# A nanobody against a bacterial ribonuclease HI family protein

How can a binder cover exposed leucines while accommodating the charged and polar side chains around them? That is the problem posed by this mostly helical site, bordered by a strand, on a bacterial ribonuclease HI family protein.

Target sequence: MVLFCDGASRGNPGPGAYGYVLYHNEEIVFEEGQCLGTVTNNTAEYQGLIKGLASALKHGATAITVKSDSELMVRQLNGIYKVKAPHIQLLFQEAKTLLREFKSIEILHIRREQNKKADALCNQALDKF

Starting nanobody (VHH): QVQLVESGGGLVQAGGSLRLSCTASGRTSSRYVMAWFRQAPGKEREFLATVLERSGSPYYMDSVKGRFTISRDKGKNTVYLQMDSLKPEDTAVYYCTALDLGFGNKIYWGQGTQVTVSS

Backbone model:
Amino acid sequence: MVLFCDGASRGNPGPGAYGYVLYHNEEIVFEEGQCLGTVTNNTAEYQGLIKGLASALKHGATAITVKSDSELMVRQLNGIYKVKAPHIQLLFQEAKTLLREFKSIEILHIRREQNKKADALCNQALDKF
Amino acid sequence: QVQLVESGGGLVQAGGSLRLSCTASGRTSSRYVMAWFRQAPGKEREFLATVLERSGSPYYMDSVKGRFTISRDKGKNTVYLQMDSLKPEDTAVYYCTALDLGFGNKIYWGQGTQVTVSS
Repeated sequence: MVLFCDGASRGNPGPGAYGYVLYHNEEIVFEEGQCLGTVTNNTAEYQGLIKGLASALKHGATAITVKSDSELMVRQLNGIYKVKAPHIQLLFQEAKTLLREFKSIEILHIRREQNKKADALCNQALDKF
Repeated sequence: QVQLVESGGGLVQAGGSLRLSCTASGRTSSRYVMAWFRQAPGKEREFLATVLERSGSPYYMDSVKGRFTISRDKGKNTVYLQMDSLKPEDTAVYYCTALDLGFGNKIYWGQGTQVTVSS
């Protein structure tokens, strides 16, 4: 399956939300956007990943391609950047544990223009709140 | 609004054991991750161990793996750190944390408990 995930905040920290879209064979299996309260951008990004990975496992995925426009998170997950903030260290470990449940994993950085659906879910959640 | 109270610290000889506990009280969300950190004199705060929210399984940093055991009470309000084969370099203030995975994603810290390991 392919997971597009995103997180947004209006301020850093500020009102935030996560969004994700889960695809199987280019068809949407599930999508979700939800408010997170006052969070940083990085926290929102990790929550989009965590919620999306959990949804993929619930929908029976054994292989996952993750696409995120957060270069920071992608580099942290691929072992290139060190995670220093305590709350991100905990979110990082939750994400890594979910990833280990898949038989095959790929984590890719994409540009914001390629993540419009997940971004729209974040903004829709924030606009309703 | 979440209060964390650590206990069980103290002075112990090298090779000895201590069991730390941490109880969360106050209003919490339905989901949170509890973890242990420590800070030795003159060093940065170090993440040690956590109970992973999704699986309930423990996770350990290499520095303590095999010597420390994290566990959680069935009510999820109390977490324990069993510390065995203690070394002088384990001397530090040990902090309990709770990360609220619900609204706000706030991290809460206890006041810390001193562990001193004598040679």

All structures and outcomes here are computed, and none comes from an assay. Numbering runs sequentially along each chain, without an antibody numbering scheme. Every edit is to the binder, and each mutant is built on and compared with the current lead, initially the starting design.

## CDR1 and CDR3 at the helices and strand

Q: What does A35→M do in CDR1?

A: It is expected to reduce affinity. Binder A35 rests against target L90, and the methionine mutant has no reliable placement on the target. The space may be too tight for a longer side chain.

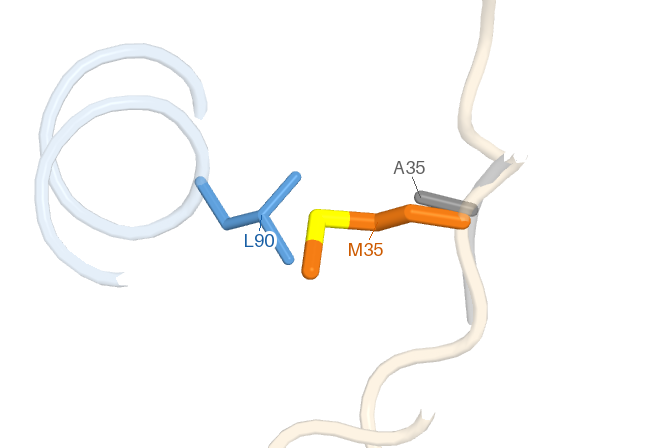
A35→M overlaid on the earlier pose near target L90, with the old side chain gray, the new one orange and target residues blue. Dashes in these pictures mark polar contacts in a single prediction; the text goes by what most predictions agree on, which may be fewer bonds.

Q: How does G104→A + I107→T, both in CDR3, fare?

A: The pair comes out behind in the prediction. In the current lead, G104 makes a backbone-to-backbone hydrogen bond with target L36, and I107 lies against target P86 and H87. The mutant's pose is uncertain. Lost glycine flexibility or added polarity could be responsible, but the two cannot be separated here.

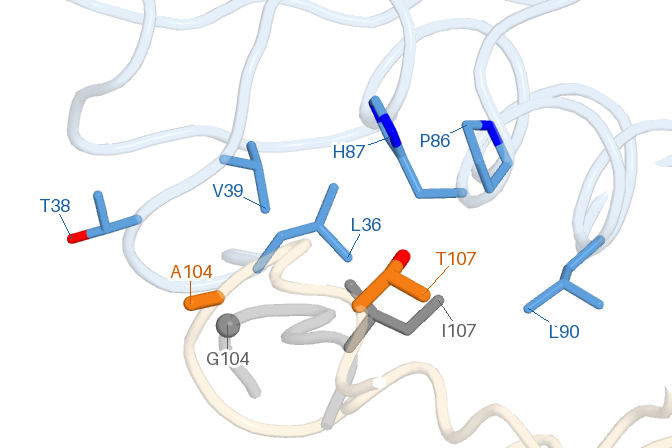
G104→A + I107→T near target L36, T38, P86 and H87.

Q: What follows from F103→Q in CDR3?

A: Predicted affinity falls. The binder's phenyl ring covers target L36, G37 and F129, whereas glutamine yields no dependable pose. A flexible polar amide probably replaces that broad nonpolar surface poorly.

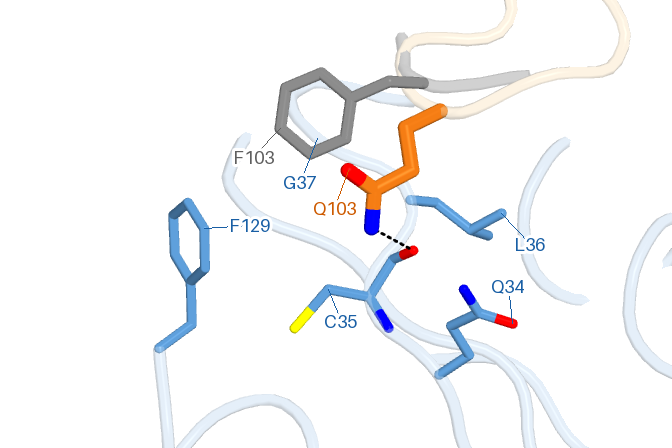
F103→Q beside target L36, G37 and F129.

Q: What is the effect of L101→D in CDR3?

A: The result is a predicted loss. The backbone of binder L101 hydrogen-bonds to target Q47. Aspartate could in principle keep this bond, but the mutant cannot be placed with confidence, which suggests that the side chain matters too.

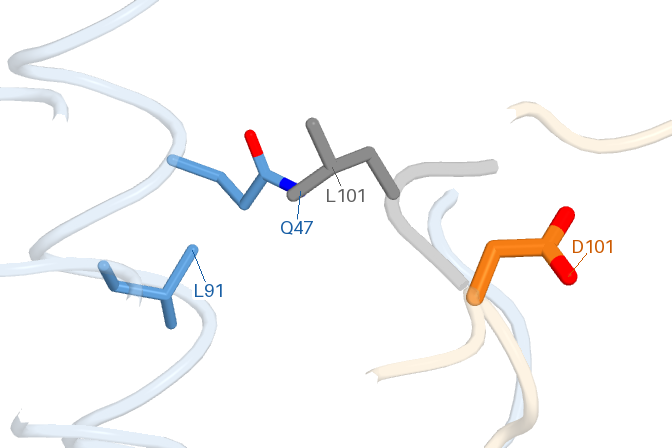
L101→D overlaid on the earlier pose near target Q47 and L91.

Q: How does I107→V compare in CDR3?

A: It comes out behind in the prediction, and its pose is unresolved. Valine stays nonpolar but is a carbon smaller than isoleucine, so it may cover target P86 and H87 less well.

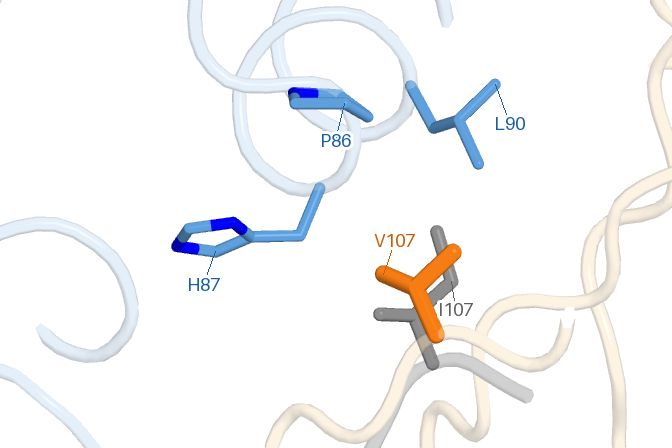
I107→V near target P86, H87 and L90.

Q: What about I107→L at the same position?

A: Predicted affinity rises sharply. Leucine meets the same target residues, P86 and H87, so the contacts alone do not explain the gain. Isoleucine, valine and threonine all branch at the first side-chain carbon, and leucine's more distant branch may fit better. This mutant becomes the current lead.

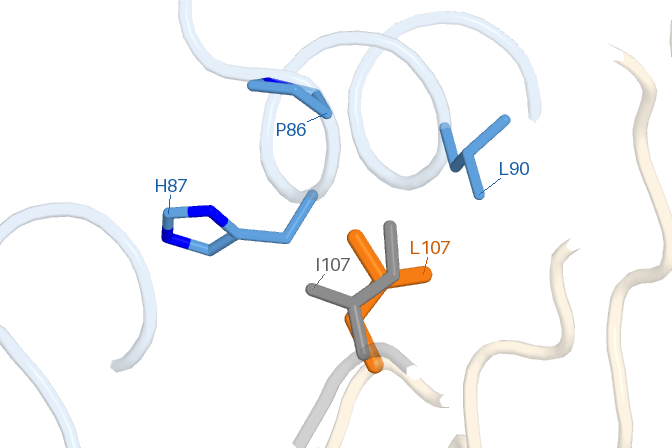
I107→L near target P86, H87 and L90.

Q: What does G104→R do in CDR3?

A: It is expected to reduce affinity. Glycine's backbone bond to target L36 disappears, and arginine only grazes target L36 and T38. Binder L101 loses its bond to target Q47, and binder F103 leaves target C35, although binder Y59 gains a hydrogen bond to target Q93. As the earlier alanine mutant also hints, the loop may need glycine to approach the strand.

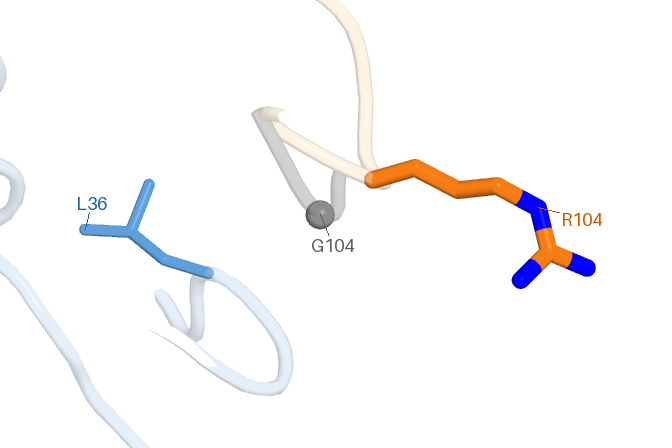
G104→R beside target L36.

Q: How does T97→I, at the base of CDR3, fare?

A: Predicted affinity falls. Threonine hardly reaches target L90, while isoleucine packs against it. However, binder F37 loses contact with L90, and binder L107 with target P86. The added bulk seems to gain its contact by displacing neighbours.

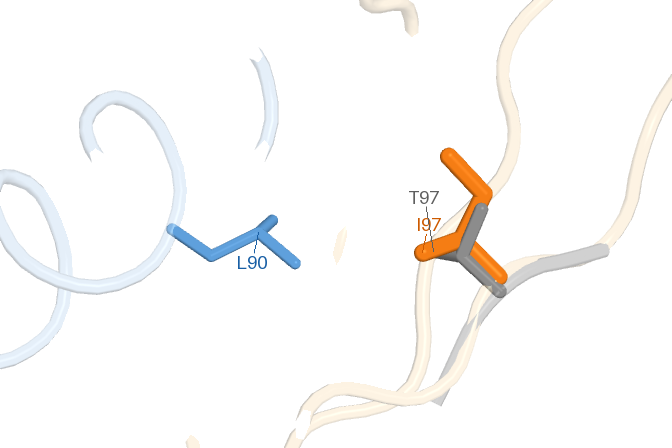
Binder T97→I beside target L90.

## CDR1 and CDR2 along the target helix

Q: What follows from V33→H in CDR1?

A: A large predicted loss follows. Binder V33 sits against target E94, and the histidine mutant has no trustworthy pose. A bigger, polar ring may not fit where compact valine does.

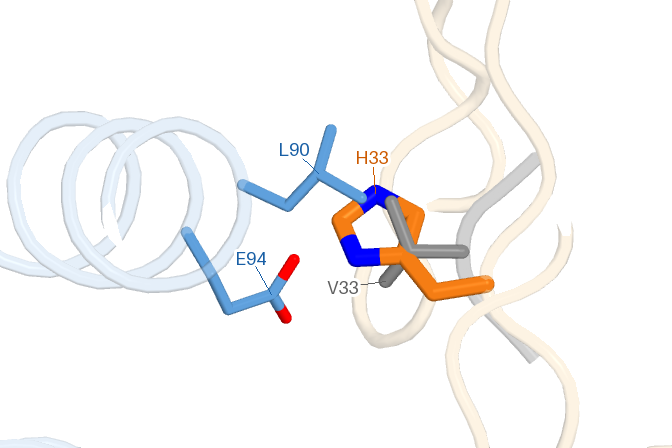
V33→H near target L90 and E94.

Q: What is the effect of L52→N in CDR2?

A: It is expected to enhance affinity. Leucine touches target Q93, E94 and T97, while asparagine packs only against T97. The backbone of binder L101 gains a hydrogen bond to target K51. Meanwhile, binder E53 loses its backbone bond to target E94, and binder R54 stops packing against target L98 and E101. These mixed changes leave the cause unclear, though an amide plausibly suits such polar surroundings. The current lead now carries I107→L + L52→N.

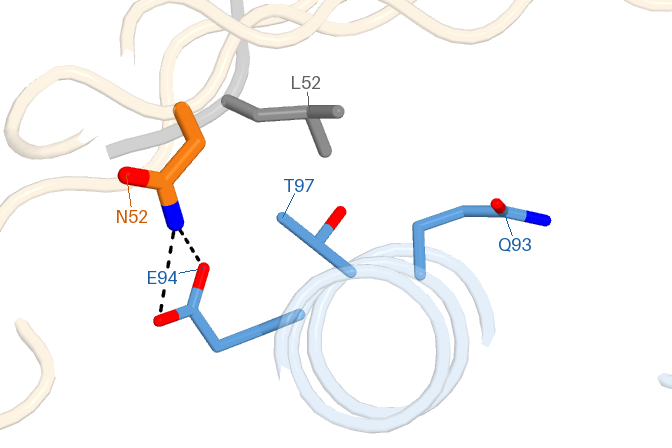
L52→N near target Q93, E94 and T97.

Q: How does R31→P + V33→E compare in CDR1?

A: It comes out far behind in the prediction. Proline removes the positive charge that binder R31 holds near target K51, but makes no lasting contact. Glutamate at 33 touches target L90 and brings a negative charge close to target E94. That repulsion is a plausible cause, though proline may also distort the loop.

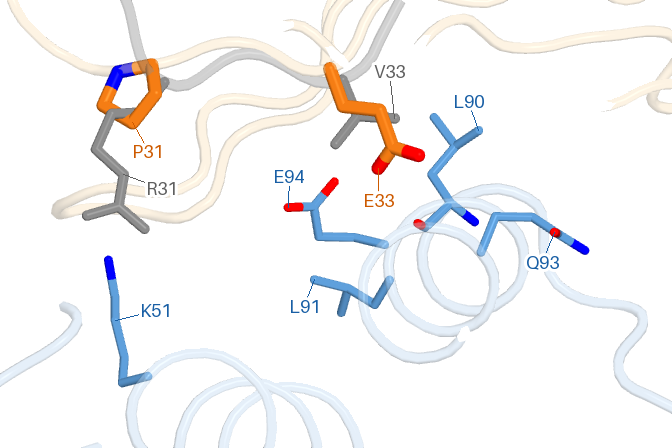
R31→P + V33→E near target K51, L90 and E94.

Q: What does P58→T do in CDR2?

A: Predicted affinity is essentially unchanged. Proline has no persistent target contact, whereas threonine makes a backbone hydrogen bond to target R100. Binder N52 also loses its packing on target T97, so the changes may cancel. The current lead stays as it is.

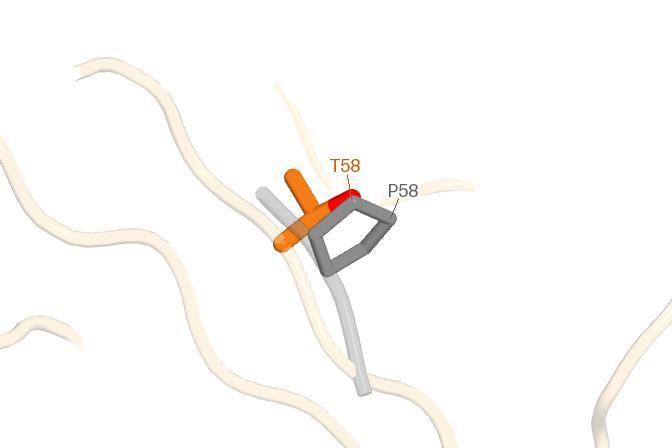
P58→T, with no target residue near enough to be drawn.

## CDR3 across the strand and helical core

Q: What follows from F103→L in CDR3?

A: The mutant shows a predicted loss. In the current lead, phenylalanine spans target C35, L36 and G37, but leucine reaches only L36. A hydrogen bond gained between binder N105 and target Q47 apparently does not compensate. Together with the glutamine mutant, this suggests that the ring's breadth matters as well as its nonpolar character.

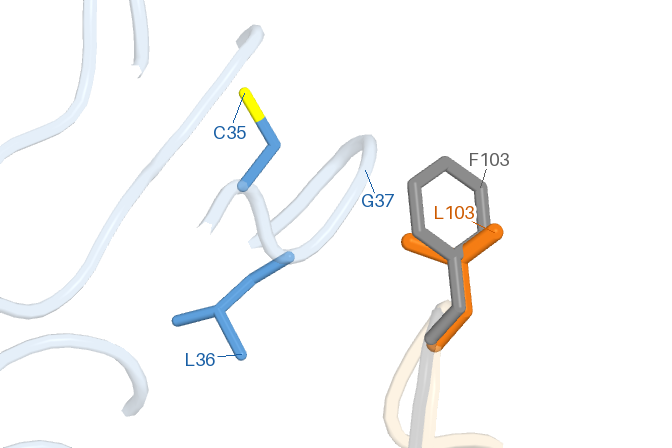
F103→L beside target C35, L36 and G37.

Q: How does L101→P fare in CDR3?

A: Predicted affinity falls steeply, and no convincing pose emerges. Binder L101 now bonds through its backbone to target Q47 and K51 and packs against target E94. Proline lacks a backbone NH and restricts the loop's shape, which could disrupt those bonds. Like aspartate, it also gives up leucine's nonpolar reach.

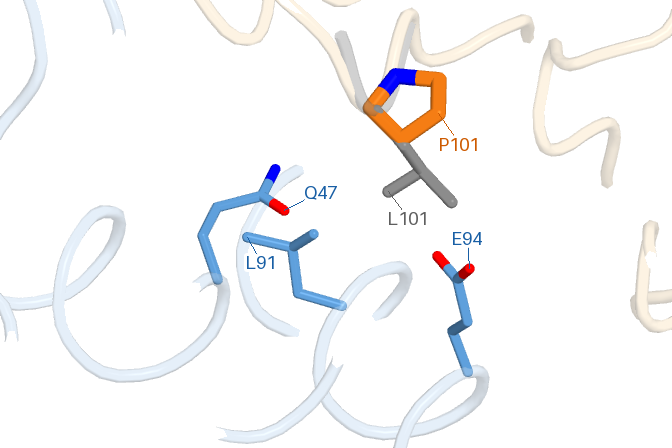
L101→P near target Q47, L91 and E94.

Q: What is the effect of L99→D in CDR3?

A: It is expected to reduce affinity greatly. Binder L99 nestles against target H87, L90 and L91, while the mutant's placement is uncertain. Burying a carboxylate against leucines would strip away its water with little in return.

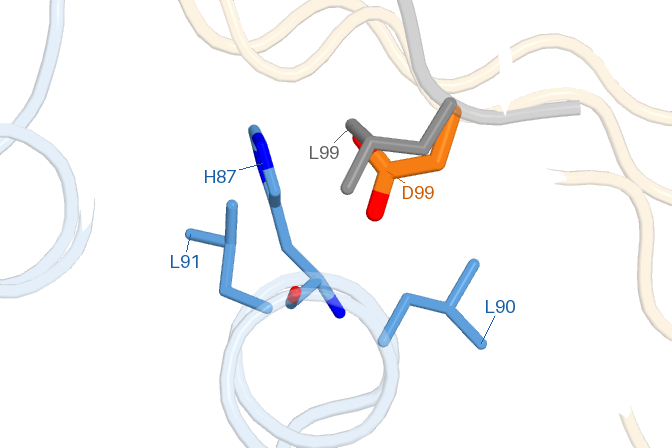
L99→D overlaid on the earlier pose near target H87, L90 and L91.

Q: What about L99→I at the same position?

A: It comes out behind in the prediction. Isoleucine keeps the contacts with target H87, L90 and L91, and binder N105 gains a hydrogen bond to target Q47, but framework F47 loses contact with target L90. The pocket appears sensitive to shape as well as polarity.

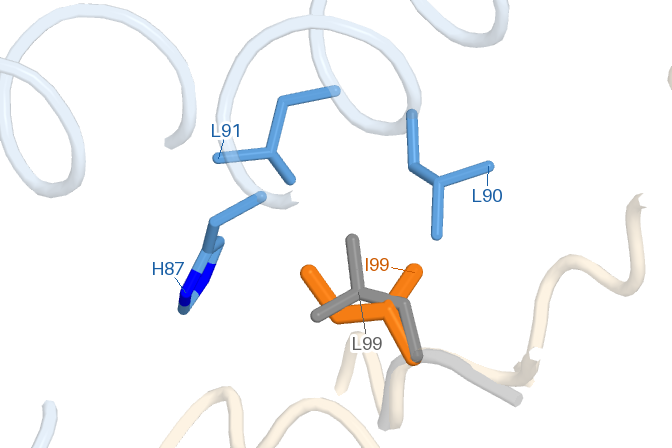
L99→I near target H87, L90 and L91.

## The CDR1 and CDR2 rim

Q: How does R31→D + P58→T, in CDR1 and CDR2, compare?

A: The pair gives a predicted gain. Aspartate replaces arginine's like-charge encounter with target K51 with a salt bridge. Binder T58 again bonds to target R100, and binder N52 again leaves target T97. Since P58→T alone makes no clear difference, the charge reversal is the likely source of the gain. Both edits are carried forward.

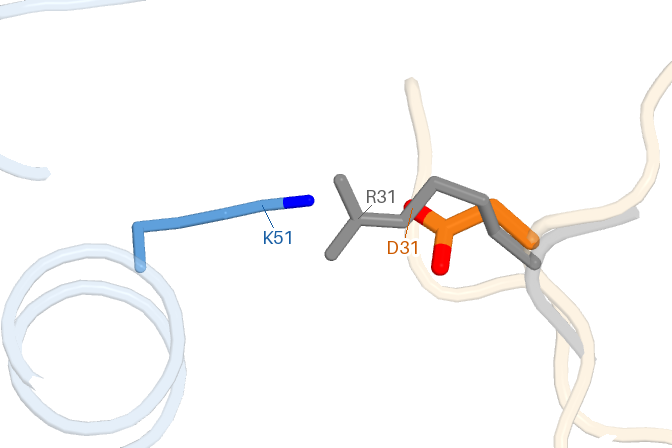
R31→D beside target K51.

## The whole interface

The best design overall carries R31→D + L52→N + P58→T + I107→L and comes out far ahead of the start in the prediction. Its modelled interface is confident and includes a hydrogen bond from binder N52 to target E94.

Final sequence: QVQLVESGGGLVQAGGSLRLSCTASGRTSSDYVMAWFRQAPGKEREFLATVNERSGSTYYMDSVKGRFTISRDKGKNTVYLQMDSLKPEDTAVYYCTALDLGFGNKLYWGQGTQVTVSS

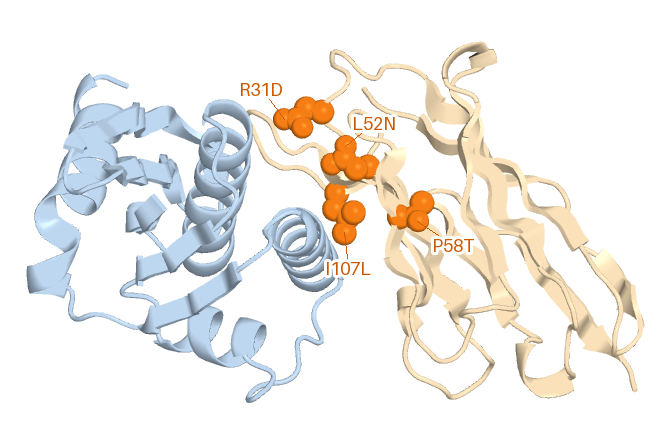
The final complex, with the target pale blue, the binder pale orange and side chains that differ from the start as orange spheres.

Around target P86, H87, L90 and L91, the predictions favor closely fitted nonpolar side chains: leucines at binder 99 and 107 and a small alanine at 35, supported by framework F37, F47 and W109. At the target strand, they favor a broad aromatic ring at binder 103 and glycine at 104, whose backbone pairs with target L36.

Along the polar surface, they favor leucine at binder 101 with its backbone bonded to target Q47 and K51, an acidic residue at 31 facing K51, and compact valine at 33 and asparagine at 52 beside target E94. Binder 58 accepts either proline or threonine.

The predictions argue against extra bulk at binder 33, 35, 97 or 104, aspartate at 99 or 101, proline at 101, and like charges facing target K51 or E94. At 99 and 107, they also disfavor isoleucine in place of leucine, despite the identical formula.